Nanobody design against a barstar family protein from Actinomadura

Target, the barstar family protein (possibly one domain of it): MTTPPHWLTLTSDPVRAAVDGHACRTRAAFFREAARALAFPDYFGHNWDAFLDCLRDLDRPALTVARADELLADEDPRHLAILLGILAEWEVPTTLAAAPERMPVLRTRLAAALP

Starting nanobody, numbered sequentially rather than by an antibody scheme: QVQLVESGGGLVQPGGSLRLSCAASGSNFRSLRDGWYRQAPGKQRELVAHIVLGIILTYADSVKGRFTISRDNAKNTVYLQMNSLKPEDTAVYYCNEGSLRRSSANGPGIRLETSWGQGTQVTVSS

Predicted starting complex, target first:
């Protein structure tokens, strides 16, 4: 009875991305770029608890990531898992885009993010 | 705390089928990864199957084509359909679940936690 989640799309099609995974290889960079793209308030604390709280308070947030194979790639894999868990909890519409040749890398990282 | 309760194990003849269930309760966040592992006496626990984010499915080579993992989000339950069972499938089967936990008021941060069920015995014997 497994169905793909409605909130998550993996694609190799061109996208109009809110953030670029290449610019978001670390948590610090991701929080900065996401805060800009999602218009988080000035008091955003640049940590996962603050990200969850800010995201929950938005009206119908959505996230599109270009070069998603590079998203948080310089971090411990648990951070990608935390990001995905937050997005999944609120079913935030999320598009992860990667070039066709990088899609296997993205899928492997998603599979490995949760030990 | 997430609590996992396995069921569906038992004694079955070779060639038979069983369906294992793992019901999760007590989670503040939805499950990100669900899996089944098994351990036969004297052997290491091994991965049987897992689902990540509902879209990435992995099976051990020894069970491909015979076992199917699936998840019912409404029931917060993961299943393992086991067909064409063989004596070498005899083991204790454990379900495993990974989800986020938010710290208590006195503790900081969101963390990833893994929970294990207590196991259900599957015995394939003529």
């Amino acid at each position: 009875m497994t169905t793909p989640p409605h909130w998550l799309t993996l694609t190799s099609d061109p996208v109009r991305a809110a953030v670029d995974g290449h610019a978001c290889r670390t948590r610090a960079a991701f929080f900065r770029e996401a805060a800009r793209a999602l218009a988080f308030p000035d008091y955003f604390g640049h940590n996962w608890d603050a990200f969850l709280d800010c995201l929950r308070d938005l009206d119908r947030p959505a996230l599109t990531v270009a070069r998603a194979d590079e998203l948080l790639a310089d971090e411990d894999p648990r951070h990608l898992a935390i990001l995905l868990g937050i997005l999944a909890e609120w079913e935030v519409p999320t598009t992860l885009a990667a070039a066709p040749e990088r899609m296997p890398v993205l899928r492997t990282r998603l599979a490995a993010a949760l030990p | 705390q997430v609590q996992l309760v396995e069921s569906g194990g038992g004694l079955v003849q070779p060639g038979g089928s069983l369906r294992l269930s793992c019901a999760a309760s007590g989670s503040n966040f939805r499950s990100l990864r669900d899996g089944w592992y098994r351990q036969a006496p004297g052997k290491q626990r091994e991965l049987v199957a897992h689902i990540v984010l509902g879209i990435i499915l992995t099976y051990a080579d020894s069970v491909k084509g015979r076992f199917t993992i699936s998840r019912d989000n409404a029931k917060n339950t993961v299943y393992l359909q086991m067909n064409s069972l063989k004596p070498e499938d005899t083991a204790v089967y454990y379900c495993n679940e990974g989800s986020l936990r938010r710290s208590s008021a006195n503790g900081p941060g969101i963390r990833l936690e893994t929970s294990w069920g207590q196991g259900t015995q599957v015995t394939v014997s003529s």

All structures and statements about binding here come from computed predictions, with nothing measured.

Round 1. Ile110→Lys in the binder's CDR3 sends computed binding sharply down. The isoleucine sits against target Trp48, Asp49, Leu52 and Ile86, while the lysine variant has no reliable pose. This largely hydrophobic patch probably resists burying a charge, despite the nearby aspartate. The starting design remains the current lead.

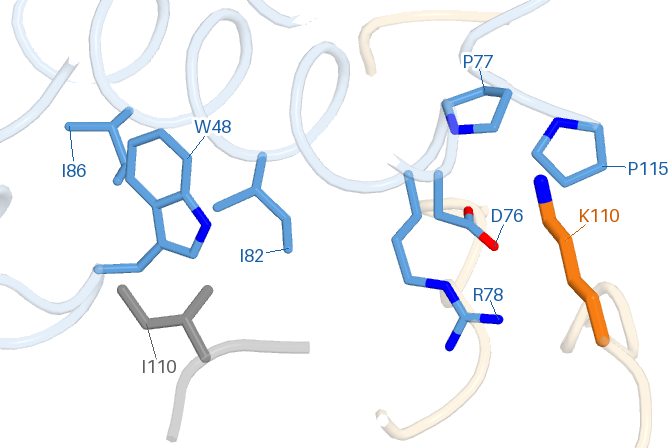
Ile110→Lys overlaid on the earlier pose near target Trp48, Ile82 and Ile86, with the old side chain gray, the new one orange and target residues blue. The close-ups each come from a single predicted structure, whose polar contacts are dashed; some don't hold up in repeat predictions, and the text doesn't count them.

Round 2. With Pro108→Gly + Ile110→Leu in CDR3, predicted affinity is higher. Binder position 108 only grazes target Asp49 either way. The new leucine keeps target Trp48 and Ile86 and trades Asp49 and Leu52 for Ile82, while binder Leu53 gains target Leu8. Leucine's shape may suit the patch, but the glycine could also contribute. Both changes enter the current lead.

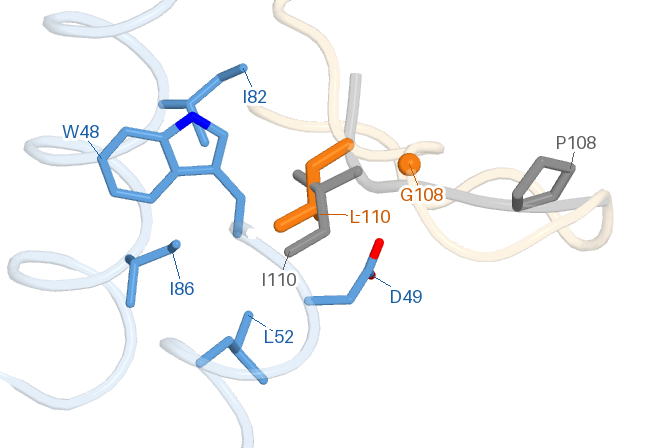
Pro108→Gly + Ile110→Leu with target Trp48, Asp49, Leu52, Ile82 and Ile86.

Round 3. Val52→Phe in CDR2 leaves computed binding about level. The ring keeps target Leu114 and exchanges Ala111 for target Leu84 and Leu110. Elsewhere, binder Leu112 gains contacts, but binder Leu53 loses target Leu8 and Leu110. These shifts may cancel, and valine stays.

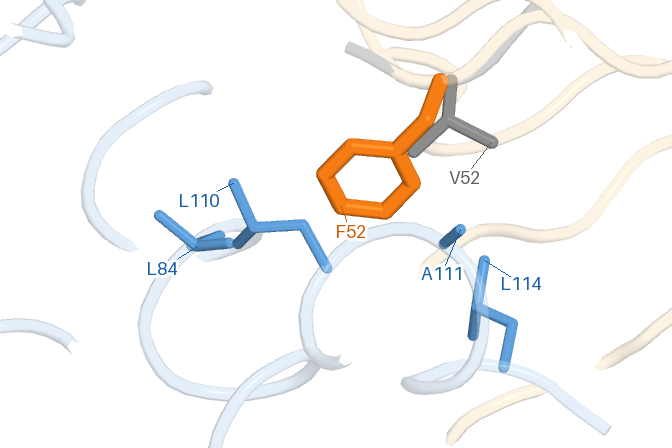
Val52→Phe among target Leu84, Leu110, Ala111 and Leu114.

Round 4. Leu32→Val + Ile56→Val, in CDR1 and CDR2 respectively, gives a predicted loss. Binder Val32 still reaches target Leu114 but loses Gly85. Binder Val56 gives up target Arg107 and Leu110 and merely brushes Thr2. Either shortening could loosen the packing, and neither is kept.

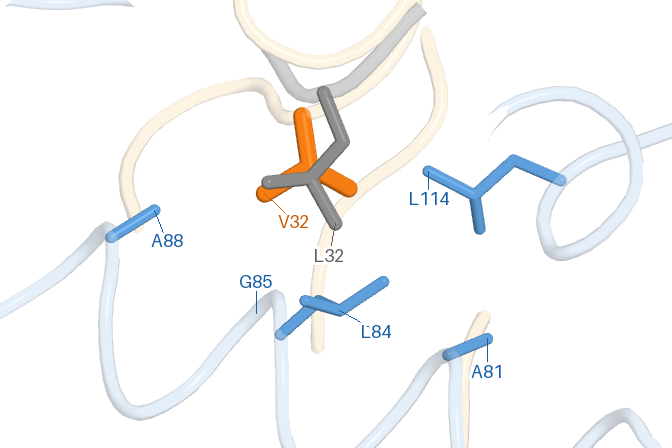
Leu32→Val near target Leu84, Gly85 and Leu114.

Round 5. The predicted effect of Leu32→Ile + Ile56→Leu is negative. Binder Ile32 retains target Gly85 and Leu114, binder Leu56 swaps target Arg107 for Ala111, and binder Leu53 loses target Leu110. Since size and hydrophobicity are preserved, branching seems to matter at one or both positions. The pair is dropped.

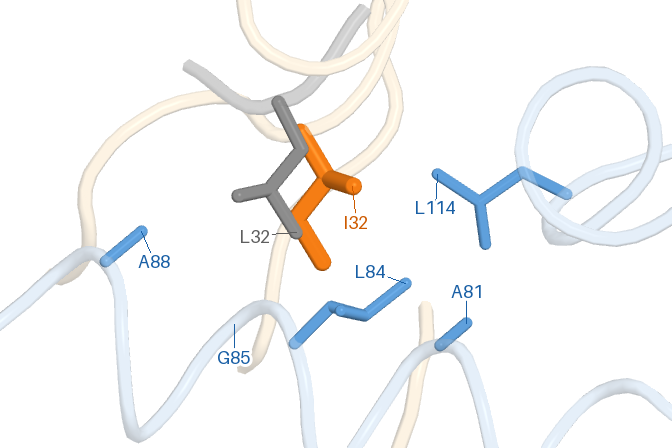
Leu32→Ile beside target Leu84, Gly85 and Leu114.

Round 6. Leu32→Glu makes predicted affinity far lower. The leucine rests on target Gly85 and Leu114, and no dependable complex emerges with glutamate. A carboxylate there would probably shed water without finding a charged partner. Leucine stays.

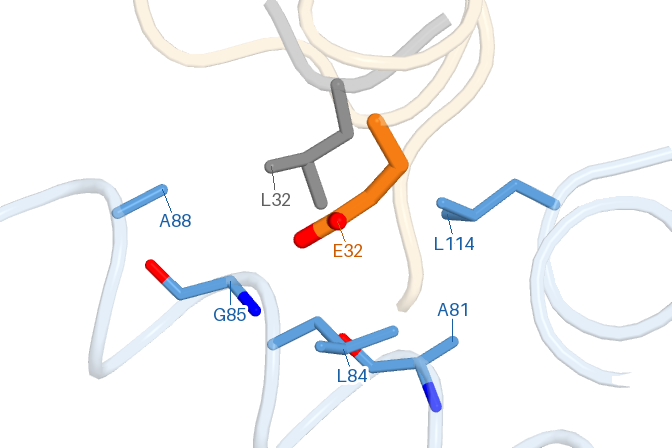
Leu32→Glu overlaid on the earlier pose near target Gly85 and Leu114.

Round 7. Ile51→Val in CDR2 has an essentially neutral predicted effect. Both side chains only skim target Thr2, so the lost carbon probably has little role at the interface. The current lead is unchanged.

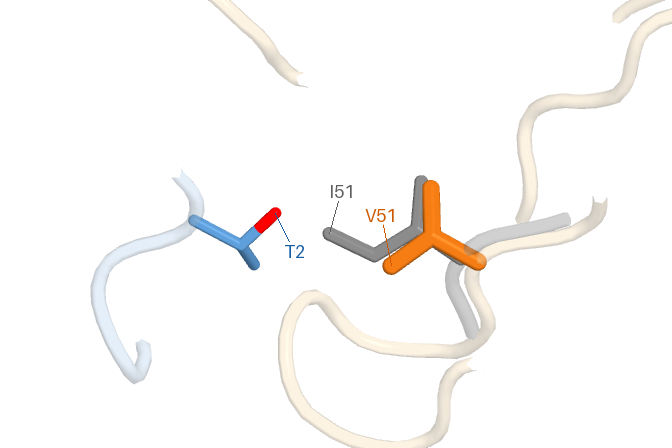
Ile51→Val with target Thr2.

Round 8. Leu112→Ile in CDR3 brings a predicted gain. The isoleucine keeps the contact with target Leu114 and adds Ala81. Branching closer to the backbone seems to fit the space between these nonpolar residues better. The change joins the current lead.

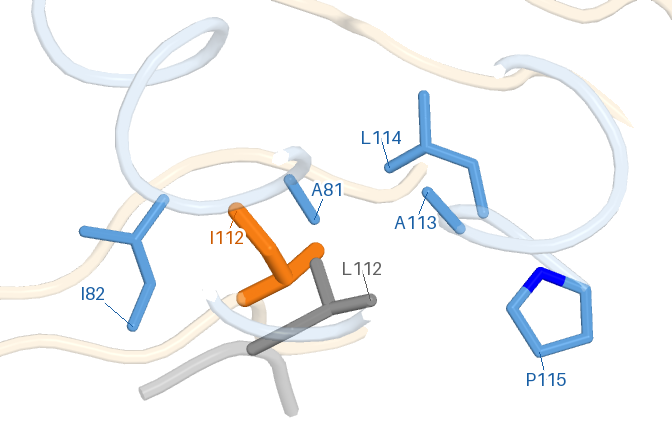
Leu112→Ile near target Ala81, Ile82 and Leu114.

Round 9. After Ile56→Thr, computed binding goes down steeply. The isoleucine lies along target Arg107 and Leu110, whereas threonine meets only Ala111. A smaller, more polar side chain probably covers this stretch of helix poorly. Isoleucine is retained.

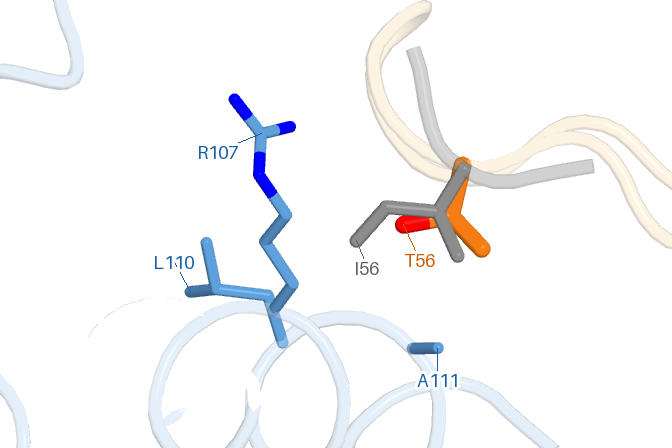
Ile56→Thr alongside target Arg107, Leu110 and Ala111.

Round 10. Arg30→Lys + Leu100→Glu, in CDR1 and CDR3, produces a large predicted loss, and the variant cannot be placed reliably. In the current lead, binder Arg30 hardly reaches target Ala88 and Glu89, while binder Leu100 covers target Ile82, Gly85 and Ile86. Charge on that nonpolar surface is the likelier cause, though it is not tested alone. Neither change is kept.

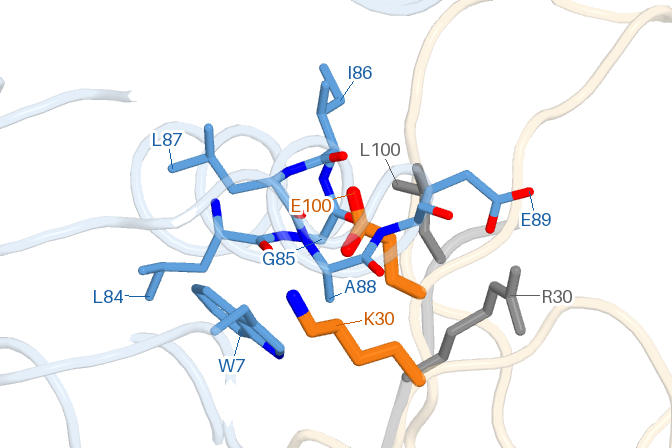
Arg30→Lys + Leu100→Glu overlaid on the earlier pose near target Gly85, Ile86, Ala88 and Glu89.

Round 11. Computed binding goes up with Phe29→Ser + Gly109→Gln, in CDR1 and CDR3. Binder position 29 has no consistent target contact before or after, and position 109 loses a faint touch on target Asp49. Binder Arg102 is no longer near the like charge of target Arg56, but it also loses target Leu52 and a salt bridge to Asp53. The contacts do not clearly explain the gain. Both changes pass into the current lead.

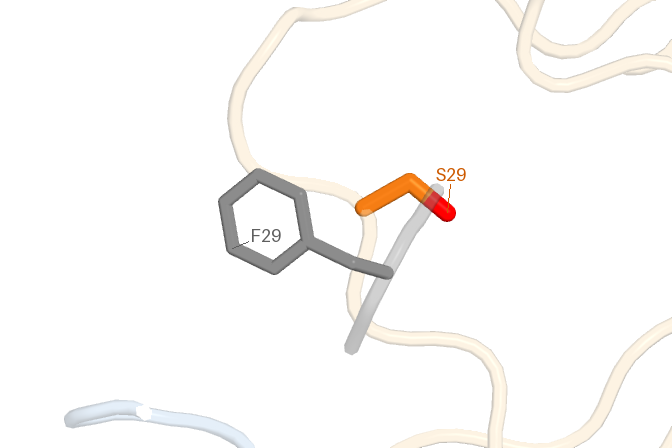
Phe29→Ser, with the old binder overlaid on the new pose and no target residue near enough to draw.

Round 12. Ile112→Leu, the reverse of round 8, has a strongly negative predicted effect. The leucine holds target Leu114 but loses Ala81, although binder Leu110 picks up target Ile86. This supports the idea that isoleucine's shape fits here, and it stays.

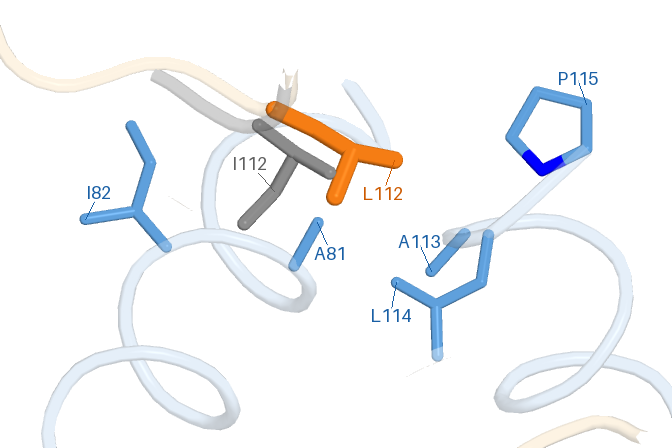
Ile112→Leu near target Ala81, Ile82 and Leu114.

Round 13. For Leu53→Tyr + Leu110→Ala, in CDR2 and CDR3, predicted affinity is much lower. The tyrosine keeps leucine's partners and adds target Leu84 and a backbone hydrogen bond to His6. The alanine makes a backbone hydrogen bond to target Asp49 but loses the packing against Trp48, Asp49 and Leu52. The pose also shifts. Uncovering that patch may outweigh the new contacts, or the bulky ring may displace the binder. Both changes are discarded.

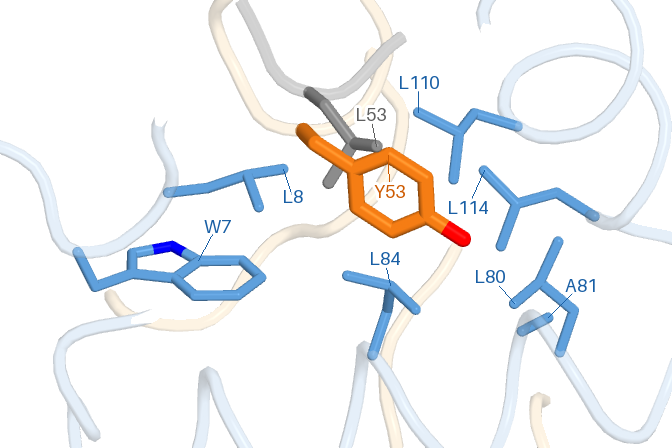
Leu53→Tyr among target Trp7, Leu8, Leu84, Leu110 and Leu114.

Round 14. Arg102→Gly + Leu110→Ile in CDR3 takes computed binding down. Glycine removes the salt bridge to target Asp49, and the isoleucine meets target Ile82 and Ile86 in place of Trp48, Asp49 and Leu52. Binder Leu32 and Leu100 also lose some packing. Either change could be responsible, and the current lead stands.

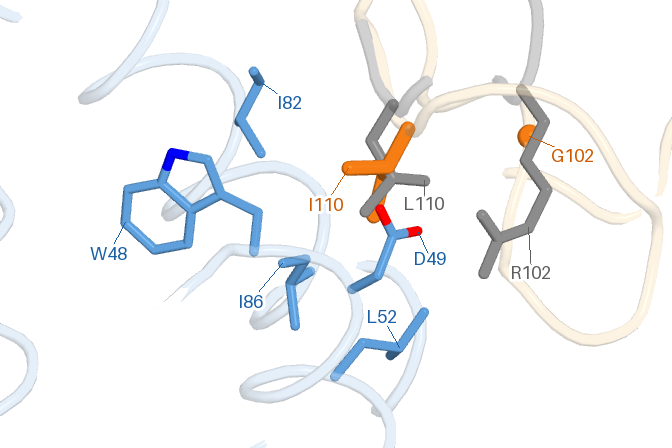
Arg102→Gly + Leu110→Ile with target Trp48, Asp49, Leu52, Ile82 and Ile86.

Round 15. Arg30→Lys + Ile112→Pro results in a large predicted loss. The lysine preserves the salt bridge that binder Arg30 now makes with target Glu91. The proline keeps target Ala81 but trades Leu114 for Ile82, and binder Leu32, Leu53 and Leu110 lose target Leu84, Leu114 and Trp48 respectively. Proline's constrained backbone may disturb the wider fit, although the lysine cannot be cleared. Neither is carried forward.

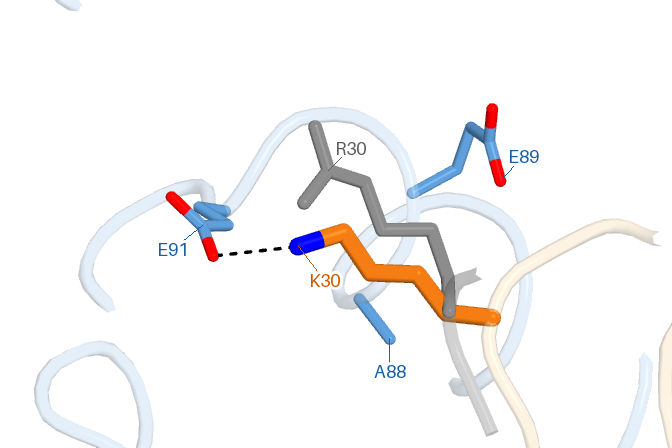
Arg30→Lys beside target Ala88, Glu89 and Glu91.

Round 16. With Leu32→Phe + Leu110→Val, predicted affinity is far lower, and no trustworthy pose is found. In the current lead, binder Leu32 fits against target Leu84, Gly85 and Leu114, where a ring may be too bulky. Valine may be too short to span target Trp48 and Leu52. Both leucines stay.

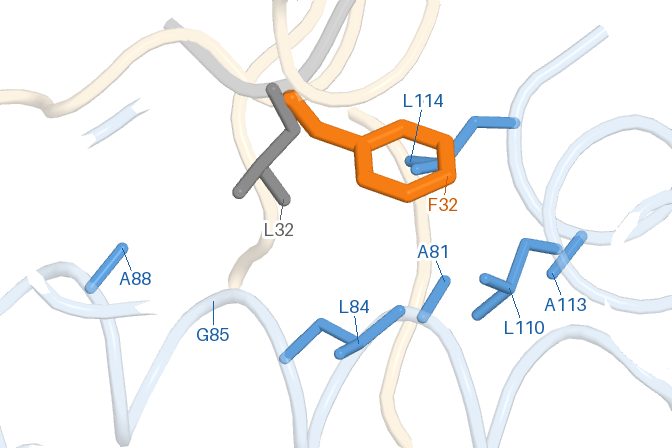
Leu32→Phe overlaid on the earlier pose near target Leu84, Gly85 and Leu114.

Round 17. Arg33→Tyr + Leu110→Gly, in CDR1 and CDR3, drives computed binding far down and leaves the pose uncertain. Binder Arg33 lies against target Leu114 and Pro115 and hydrogen-bonds to the latter's backbone, which tyrosine may not reproduce. Glycine offers no side chain to target Trp48 and Leu52. Either could explain the result, and both are dropped.

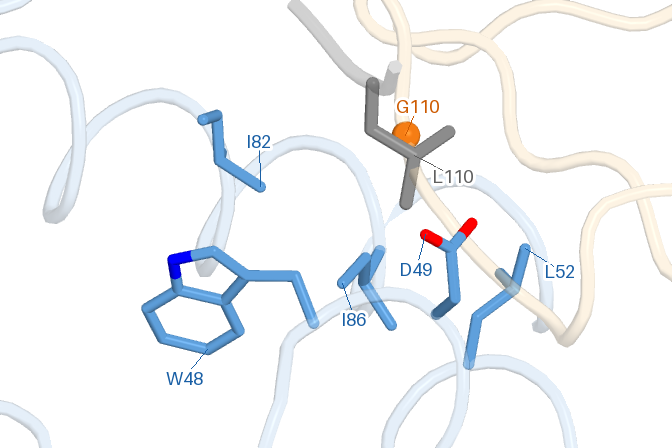
Leu110→Gly overlaid on the earlier pose near target Trp48, Asp49 and Leu52.

Round 18. The predicted effect of Ile51→Leu + Leu100→Arg is strongly negative. Binder position 51 loses only its glancing contact with target Thr2. The binder adopts a different pose, with the arginine against target Glu89 and Trp90 instead of Ile82, Gly85 and Ile86. Its salt bridge to Glu89 apparently cannot replace the hydrophobic packing, though the changes are not separated. Neither is kept.

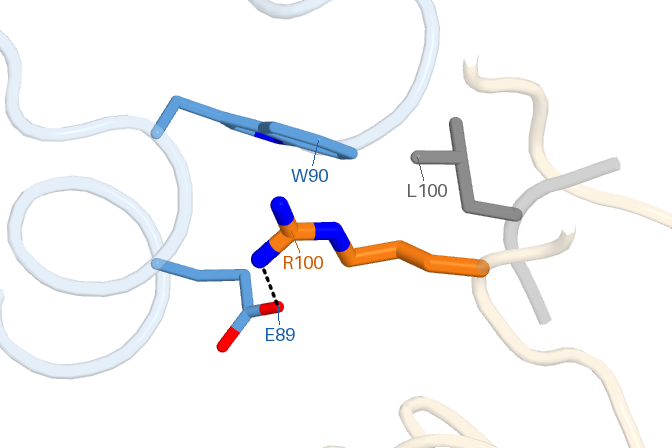
Leu100→Arg near target Glu89 and Trp90, with the old binder overlaid on the new pose.

The best design overall is the lead from round 11, carrying Phe29→Ser + Pro108→Gly + Gly109→Gln + Ile110→Leu + Leu112→Ile. Its predicted affinity is far higher than that of the starting nanobody, and its interface is modelled with confidence.

Final sequence: QVQLVESGGGLVQPGGSLRLSCAASGSNSRSLRDGWYRQAPGKQRELVAHIVLGIILTYADSVKGRFTISRDNAKNTVYLQMNSLKPEDTAVYYCNEGSLRRSSANGGQLRIETSWGQGTQVTVSS

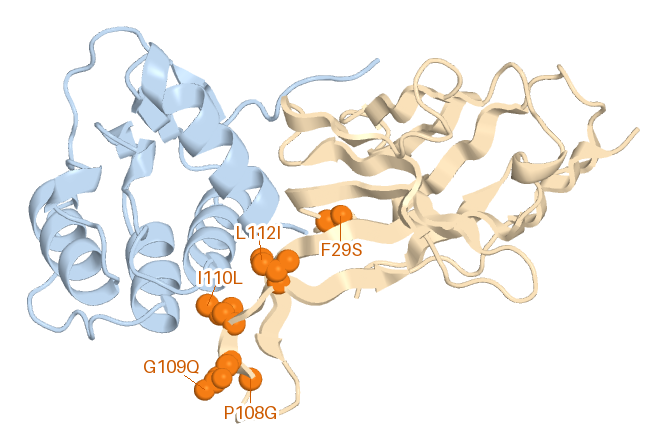
The whole final complex, with the target pale blue, the binder pale orange and side chains that differ from the start as orange spheres.

The predictions favor medium-sized aliphatic side chains over the target's nonpolar surface. In CDR3, binder Leu100 covers target Ile82, Gly85 and Ile86, binder Leu110 meets target Trp48 and Leu52, and binder Ile112 bridges target Ala81 and Leu114. Binder Leu32, Val52 and Leu53 also gather around target Leu114, while binder Ile56 lies on target Arg107 and Leu110. Single changes support isoleucine over leucine at binder position 112, and hydrophobic residues over the polar or charged ones tried at 32, 56 and 110. The case for leucine at 53 and 100 rests on contacts and paired changes.

Around this core, the favored design keeps arginines: binder Arg30 pairs with target Glu91, Arg102 with target Asp49, and Arg33 with the backbone of target Pro115, though none is tested alone. The predictions argue against charge at binder positions 32, 100 and 110 and, less directly, against shrinking 110, placing a ring at 32 or putting proline at 112.